Nanobody mutants against a Pseudomonadota integrase

The target is an integrase from Pseudomonadota, possibly a single domain of it: MVLNEVFGLLKSIGAVRSESEFSKDWLGRSECYLRSLRFVGTEPSISTIAVCASKLQHYGKRMCATHEHEYLGKRFLSLAEQCHAYINSTAEQTWMASL

The starting binder is a nanobody, numbered sequentially rather than by an antibody scheme: QLQLVESGGGLVQAGGSMRLSCAASRNIFDSEMGWHRQAPGKQRELVAKIFLFLPDYADSVKGRFTISRDNTKNTVYLQMNSLKVEDTAVYYCAAELGLGTPPYWGQGTQVTVSS

Backbone model:
Amino acid sequence: MVLNEVFGLLKSIGAVRSESEFSKDWLGRSECYLRSLRFVGTEPSISTIAVCASKLQHYGKRMCATHEHEYLGKRFLSLAEQCHAYINSTAEQTWMASL
Amino acid sequence: QLQLVESGGGLVQAGGSMRLSCAASRNIFDSEMGWHRQAPGKQRELVAKIFLFLPDYADSVKGRFTISRDNTKNTVYLQMNSLKVEDTAVYYCAAELGLGTPPYWGQGTQVTVSS
């Protein structure tokens, strides 16, 4: 799941310290959001993935504008692309099911 | 035009703690923000800087000082713990807004650490 990869990266650079902090402060959801998805076995909402993608693009573009942080910025942008791919795939499943 | 106003300086005993604030007159989220200090008779030196959530510290303050920012208040903080007499200096806030522009400086705040 792309959110687990995003969490792992953010934790490794100190942007978040825990999964609860990632769920609450990065995703804007309850602090148990990711834990609840695993327990119930459900997919994250499209709106949650969209917020995550938007933040990754925002910070990634700023990091890429610097020589010092360009590598990290590219990782953020790559994860944003994965978030967008998830959104598009989910949307296709929805409208293609009505064909 | 960007203005930077430092506050929180003063007199503190060695081993004590102090928190400096630097309030910016406009949005500083894209800026690299930093704290520099200048002790009497010495050149100004970098203490800490932060770009987004990526802090960096001078070796002399690692583990004792923490830089942070609150973008909703356009404010950068320097938490100084385990203060030593050699930390006595005027502390300046700096903002680098981007490619090739000179930094903006605050007026400075005096920090005095007594033994």

All structures and outcomes here are computed predictions, untested by experiment.

The first mutant changes binder phenylalanine 51 and leucine 54 to tyrosine. Phe51, in CDR2, rests on target Arg62, Met63, Thr66 and His69, and Leu54 on target His69 and Leu72. Owing to these mutations, the predicted complex weakens, and the starting design remains the template. No reliable pose emerges; the added hydroxyls and bulk may fit this partly nonpolar surface poorly.

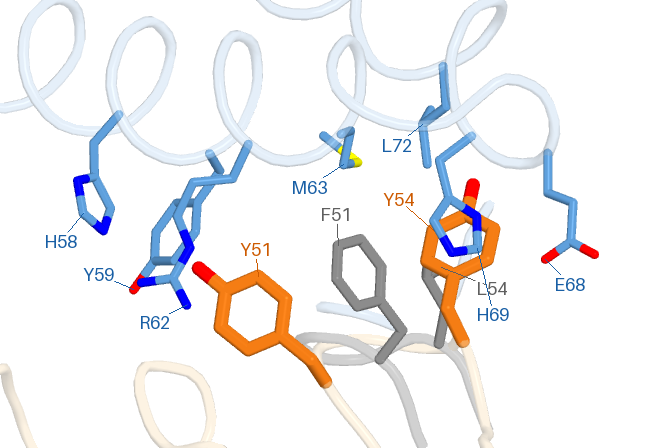
Phenylalanine 51 and leucine 54 to tyrosine, with old side chains gray, new ones orange, and target residues including Met63 and His69 blue. Only one of the repeated predictions is pictured each time, with dashes for its possible hydrogen bonds; the text follows the consensus of the predictions, so the two can differ.

Next come aspartate 30 to tyrosine, lysine 49 to tyrosine and phenylalanine 53 to isoleucine. Asp30 forms a salt bridge with target Arg62, Lys49 grazes target Glu68, and Phe53 lies against target Ala15, Tyr59, Met63 and Phe76. The predicted result for binding is a loss relative to the template. The binder cannot be placed confidently, and losing either the salt bridge or the ring at 53 could be responsible.

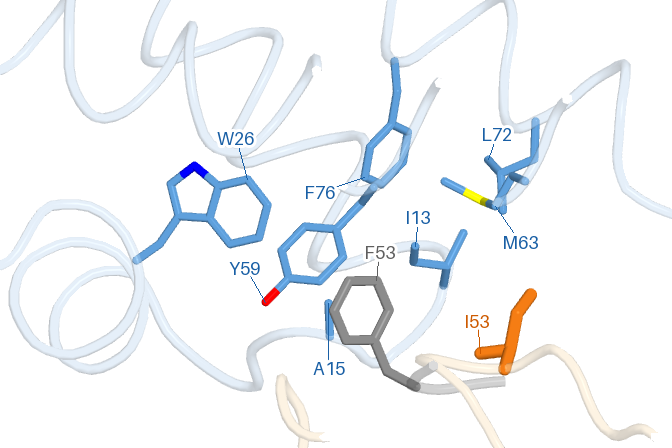
Phenylalanine 53 to isoleucine, near target Ala15, Tyr59 and Phe76.

Another mutant takes aspartate 30 to methionine, phenylalanine 51 to histidine and leucine 52 to isoleucine. All three original residues contact target Arg62, and Leu52 also meets target Tyr59 and Met63. The combination impairs modelled binding. Its pose is uncertain, but it removes a charge pair and makes position 51 more polar, either of which might hurt.

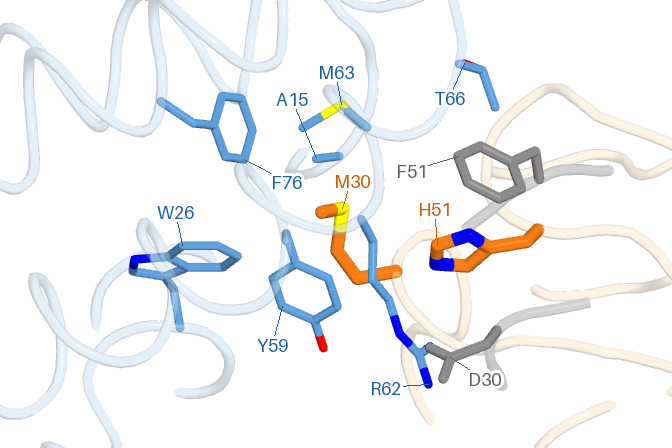
Phenylalanine 51 to histidine and aspartate 30 to methionine, near target Arg62 and Met63.

Aspartate 30 to proline and phenylalanine 51 to glutamine again replace the partner of target Arg62 and the ring over target Met63. With these mutations, the binder is predicted to hold the target less firmly. There is no dependable pose, and the two effects cannot be separated.

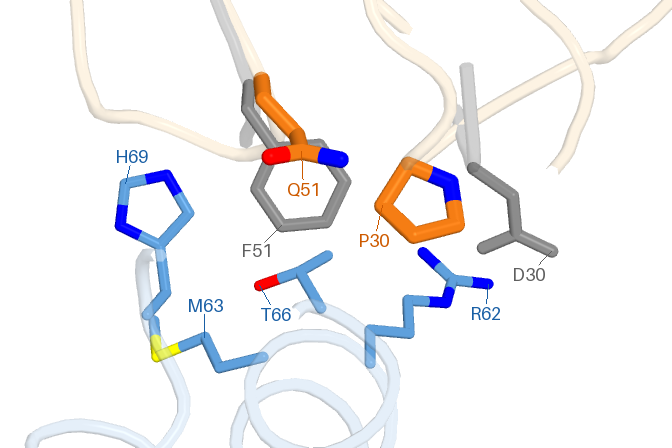
Phenylalanine 51 to glutamine and aspartate 30 to proline, laid onto the template's pose beside target Arg62 and His69.

Phenylalanine 53 to leucine alone replaces the ring among target Ala15, Tyr59, Met63 and Phe76. With leucine, the modelled binder grips the target about the same, so the template is unchanged. Leu53 gives up target Met63 and reaches Trp26, suggesting that this hydrophobic patch does not require an aromatic partner.

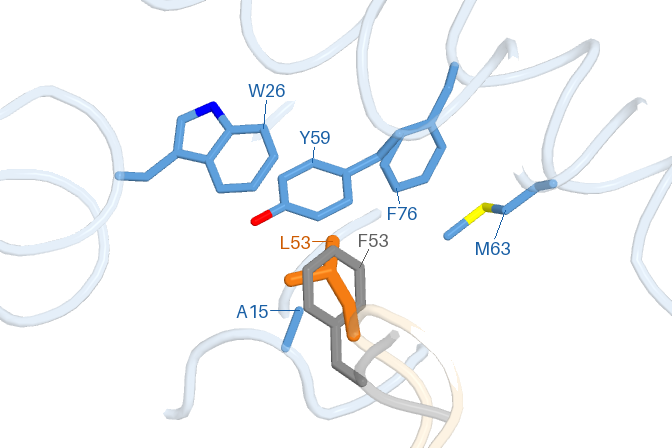
Phenylalanine 53 to leucine, with target Trp26, Tyr59 and Phe76.

Phenylalanine 53 to tryptophan puts a larger ring on the same patch. This mutation favors predicted binding, and the mutant becomes the template. Trp53 keeps every partner of phenylalanine and adds target Trp26, so the broader indole probably buries more nonpolar surface.

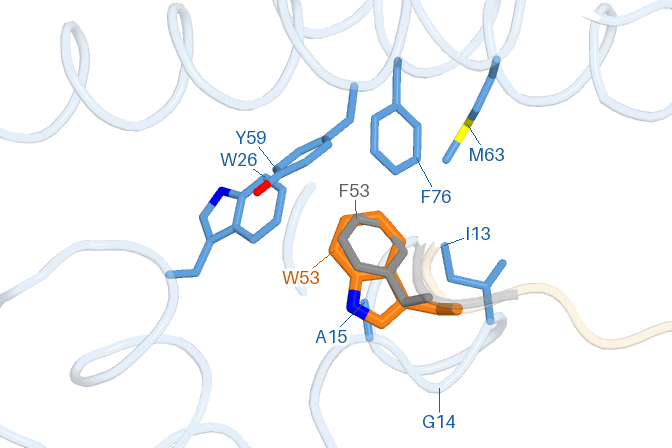
Phenylalanine 53 to tryptophan, with target Trp26, Met63 and Phe76.

Serine 31 to glycine in CDR1 and glycine 98 to glutamate in CDR3 alter residues with no lasting target contact. Owing to the pair, the predicted complex strengthens, and both are kept. Gly31 just brushes target Arg62 and Glu98 finds no steady partner, while binder Trp53 now reaches target Ile13. The loops may settle differently, but direct contacts do not explain the gain.

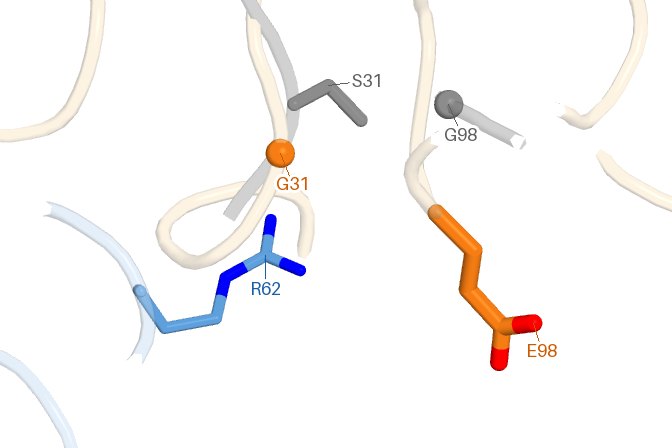
Serine 31 to glycine and glycine 98 to glutamate, with target Arg62.

The next mutant combines phenylalanine 51 to glutamine, leucine 52 to tryptophan and tryptophan 53 to phenylalanine. All three template residues press on target Met63, and the latter two on target Tyr59. Computed binding shows a loss relative to the template. Trp52 adds target Arg62 and His69, but Phe53 loses target Trp26, and Gln51 merely skims target His69. The extra bulk at 52 apparently cannot make up for the packing lost on either side.

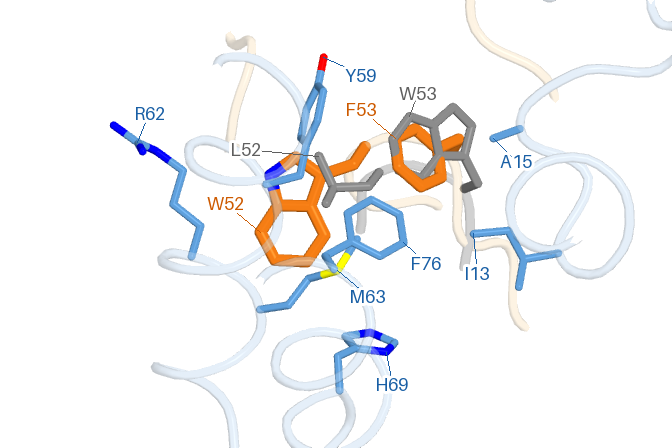
Tryptophan 53 to phenylalanine and leucine 52 to tryptophan, near target Tyr59 and Met63.

Phenylalanine 51 to leucine, tryptophan 53 to threonine and aspartate 56 to threonine come together. Phe51 covers target Arg62, Met63, Thr66 and His69, Trp53 fills the hydrophobic patch, and Asp56 sits near the similarly charged target Glu68. The set is worth a look because it improves predicted binding, and it enters the template.

The pose shifts. Leu51 lies on target Tyr59, Arg62 and Met63, while binder Leu52 extends to target Ala15 and Phe76, taking over part of the tryptophan's patch. Thr53 hydrogen bonds to the backbone of target Ile13, and Thr56 to target His69. In CDR1, Phe29 stops packing against target Tyr59, and Asp30 now engages target His58 through a backbone hydrogen bond. Neither binder position 56 nor Glu32 now holds a negative charge close to target Glu68. New hydrogen bonds and reduced repulsion plausibly both help, though no single mutation can be credited.

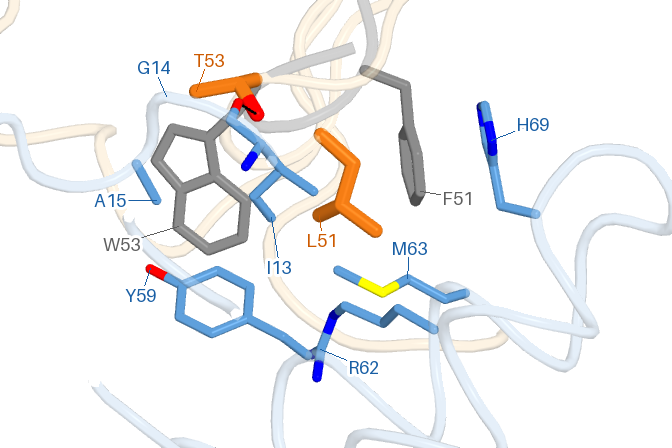
Tryptophan 53 to threonine and phenylalanine 51 to leucine, with target Ile13, Tyr59 and Met63.

Phenylalanine 29 to methionine and leucine 97 to glutamine change residues that make backbone hydrogen bonds to target Tyr59 and Arg62, respectively. With both, the binder is expected to hold the target more firmly, and they are carried forward. The same bonds persist, so the contacts leave the improvement unexplained.

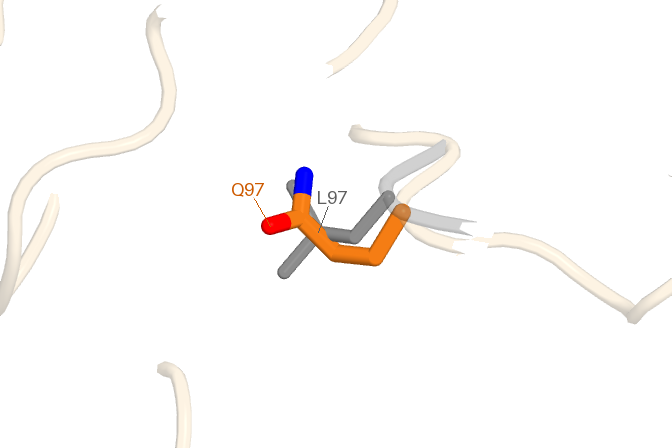
Leucine 97 to glutamine, with no target residue near enough to draw.

Leucine 51 to phenylalanine and threonine 56 to aspartate restore two starting residues. Leu51 sits on target Tyr59, Arg62 and Met63, while Thr56 touches target Glu68 and bonds to His69. With these reversions, the modelled binder grips the target worse. Phe51 keeps the same partners, but Asp56 brings negative charge beside target Glu68, and binder Pro55 loses its backbone hydrogen bond to target His69. These costs seem to outweigh a new salt bridge between binder Glu96 and target Arg62.

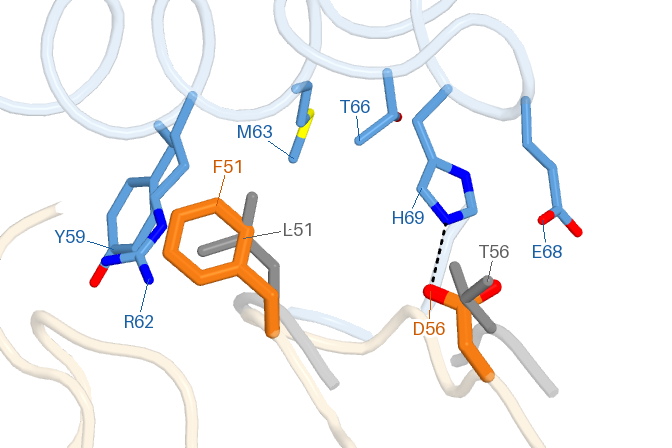
Leucine 51 to phenylalanine and threonine 56 to aspartate, near target Met63, Glu68 and His69.

Leucine 54 to isoleucine reshapes a side chain nestled against target Met63, His69 and Leu72. This mutation disfavors predicted binding. Ile54 trades target Met63 for Ile13, suggesting that the position of the branch matters even when size and hydrophobicity are preserved.

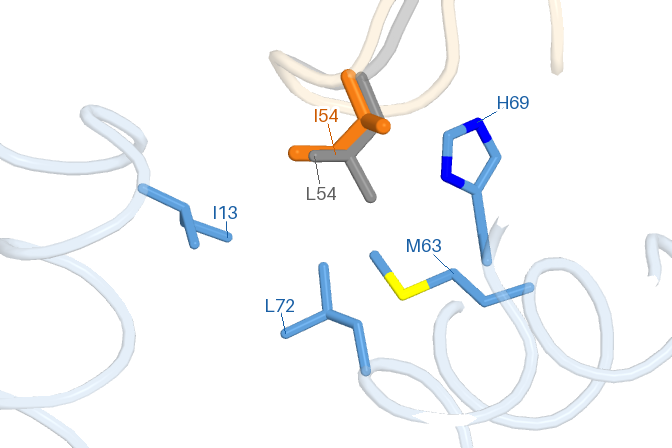
Leucine 54 to isoleucine, with target Ile13, Met63, His69 and Leu72.

Leucine 54 to asparagine alters that same contact, alongside glutamate 98 to leucine at a residue that only grazes target Arg62. Owing to these mutations, the predicted complex weakens greatly. No convincing pose remains. A polar amide facing target Met63 and Leu72 is the likelier cause, although it is not tested alone.

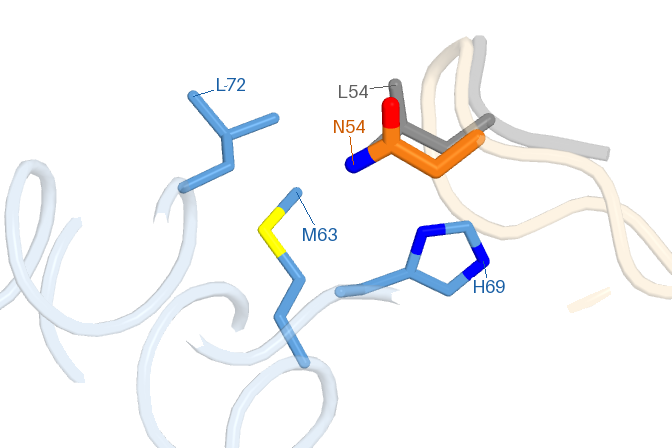
Leucine 54 to asparagine, with target Met63, His69 and Leu72.

Threonine 56 to aspartate now appears by itself, replacing the neighbor of target Glu68 and His69. The result for computed binding is a loss against the template. Asp56 still bonds to target His69, but the backbone bond from binder Pro55 disappears again. Repulsion from target Glu68 is the probable reason, and the earlier double reversion need not be blamed on Phe51.

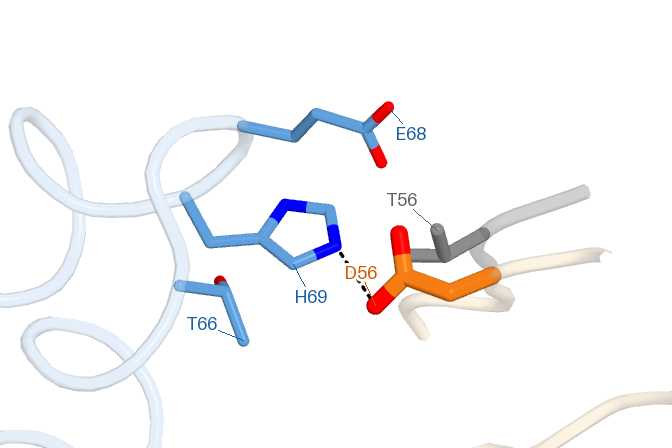
Threonine 56 to aspartate, with target Thr66, Glu68 and His69.

Threonine 53 to histidine replaces a residue that bonds to the backbone of target Ile13 and leans on Ala15. The mutation is worth a look because it impairs predicted binding. His53 lies against target Gly14 and Ala15 without that hydrogen bond, which suggests that the small hydroxyl side chain suits the shifted pose.

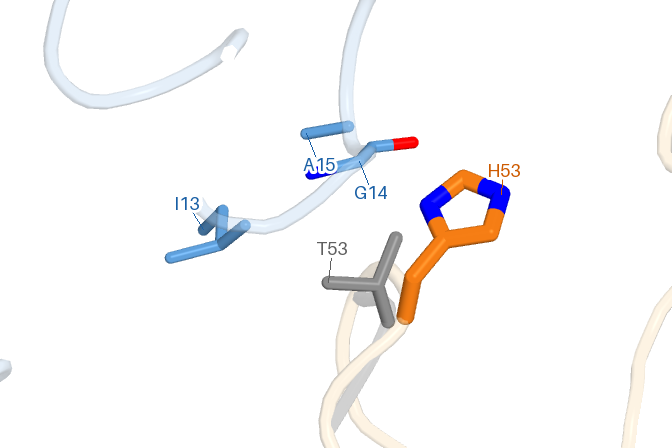
Threonine 53 to histidine, with target Ile13, Gly14 and Ala15.

Glutamate 32 to threonine changes a CDR1 residue in light contact with target Thr66. With threonine, the binder is predicted to hold the target more firmly, giving a new template. Thr32 makes no persistent contact. Removing negative charge in the vicinity of target Glu68 may help, but the contacts alone do not show why.

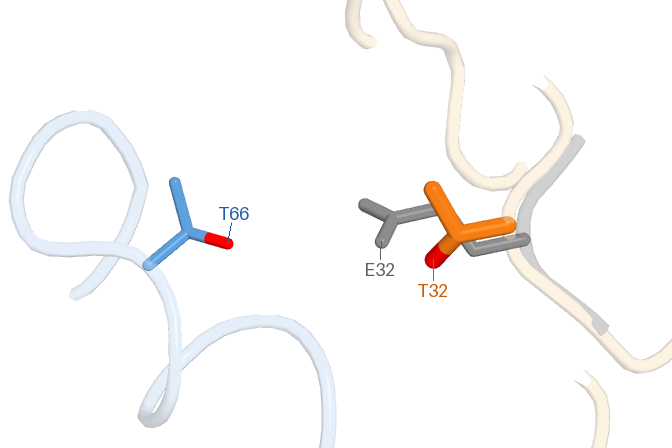
Glutamate 32 to threonine, with target Thr66.

Another mutant carries leucine 52 to valine, leucine 54 to aspartate and leucine 99 to proline. Leu52 touches target Ala15, Tyr59, Met63 and Phe76, Leu54 target Met63, His69 and Leu72, and Leu99 target Lys61 and Arg62. With these mutations, the modelled binder grips the target far worse. Its placement is unresolved; a shorter side chain, a charge on nonpolar surface and a constrained CDR3 backbone could each contribute.

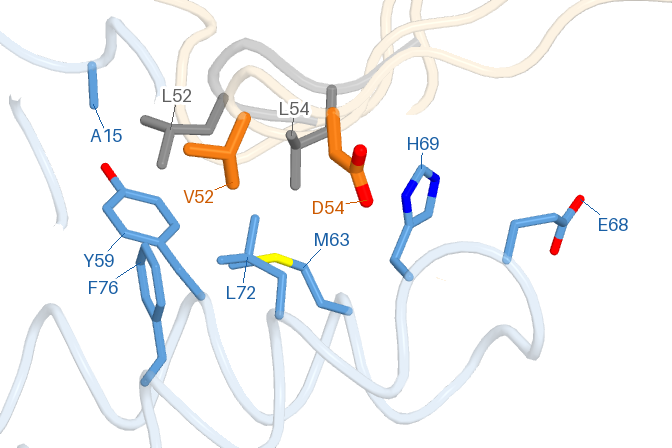
Leucine 52 to valine and leucine 54 to aspartate, near target Met63, Leu72 and Phe76.

Leucine 51 to lysine and leucine 52 to phenylalanine replace neighbors that share target Tyr59 and Met63. This pair strongly disfavors predicted binding and is not kept. No trustworthy pose results. Lysine would bring positive charge beside target Arg62, and phenylalanine may crowd the space that leucine fills.

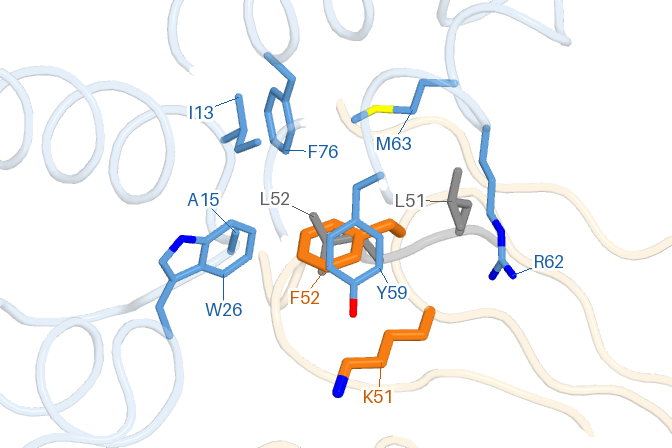
Leucine 52 to phenylalanine and leucine 51 to lysine, near target Tyr59, Arg62 and Met63.

The best design overall is the template carrying Met29, Gly31, Thr32, Leu51, Thr53, Thr56, Gln97 and Glu98. It has a confidently modelled interface and is predicted to bind far better than the start: QLQLVESGGGLVQAGGSMRLSCAASRNIMDGTMGWHRQAPGKQRELVAKILLTLPTYADSVKGRFTISRDNTKNTVYLQMNSLKVEDTAVYYCAAEQELGTPPYWGQGTQVTVSS

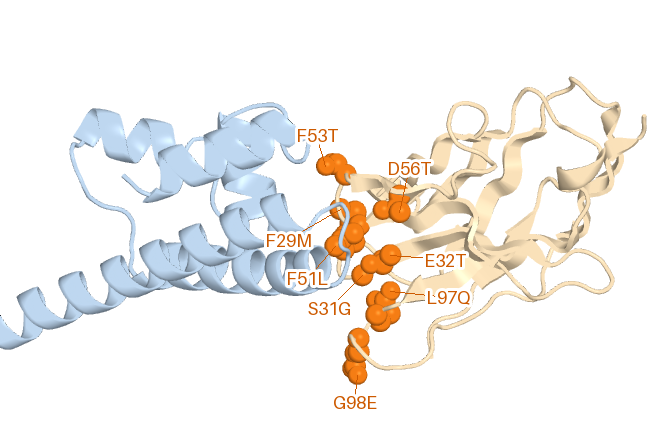
The whole final complex, with the target pale blue, the binder pale orange and side chains that differ from the start as orange spheres.

Against this target, the predictions favor an interface carried mainly by CDR2. Leucines at binder positions 51, 52 and 54 cover the helical surface around target Tyr59, Met63, Leu72 and Phe76. Small hydroxyl side chains complete it, with Thr53 bonding to the backbone of target Ile13, and Thr56 to target Glu68 and His69. Position 53 seems to depend on the pose, since tryptophan is favored before the shift. Around this core, binder residues 29, 30, 55 and 97 make backbone hydrogen bonds, and Leu99 rests on target Lys61 and Arg62.

The predictions disfavor acidic residues at binder positions 32 and 56, isoleucine at 54 and histidine at 53. Polar or charged residues at 51 and 54 are also best avoided, although that evidence comes only from mutants with several changes.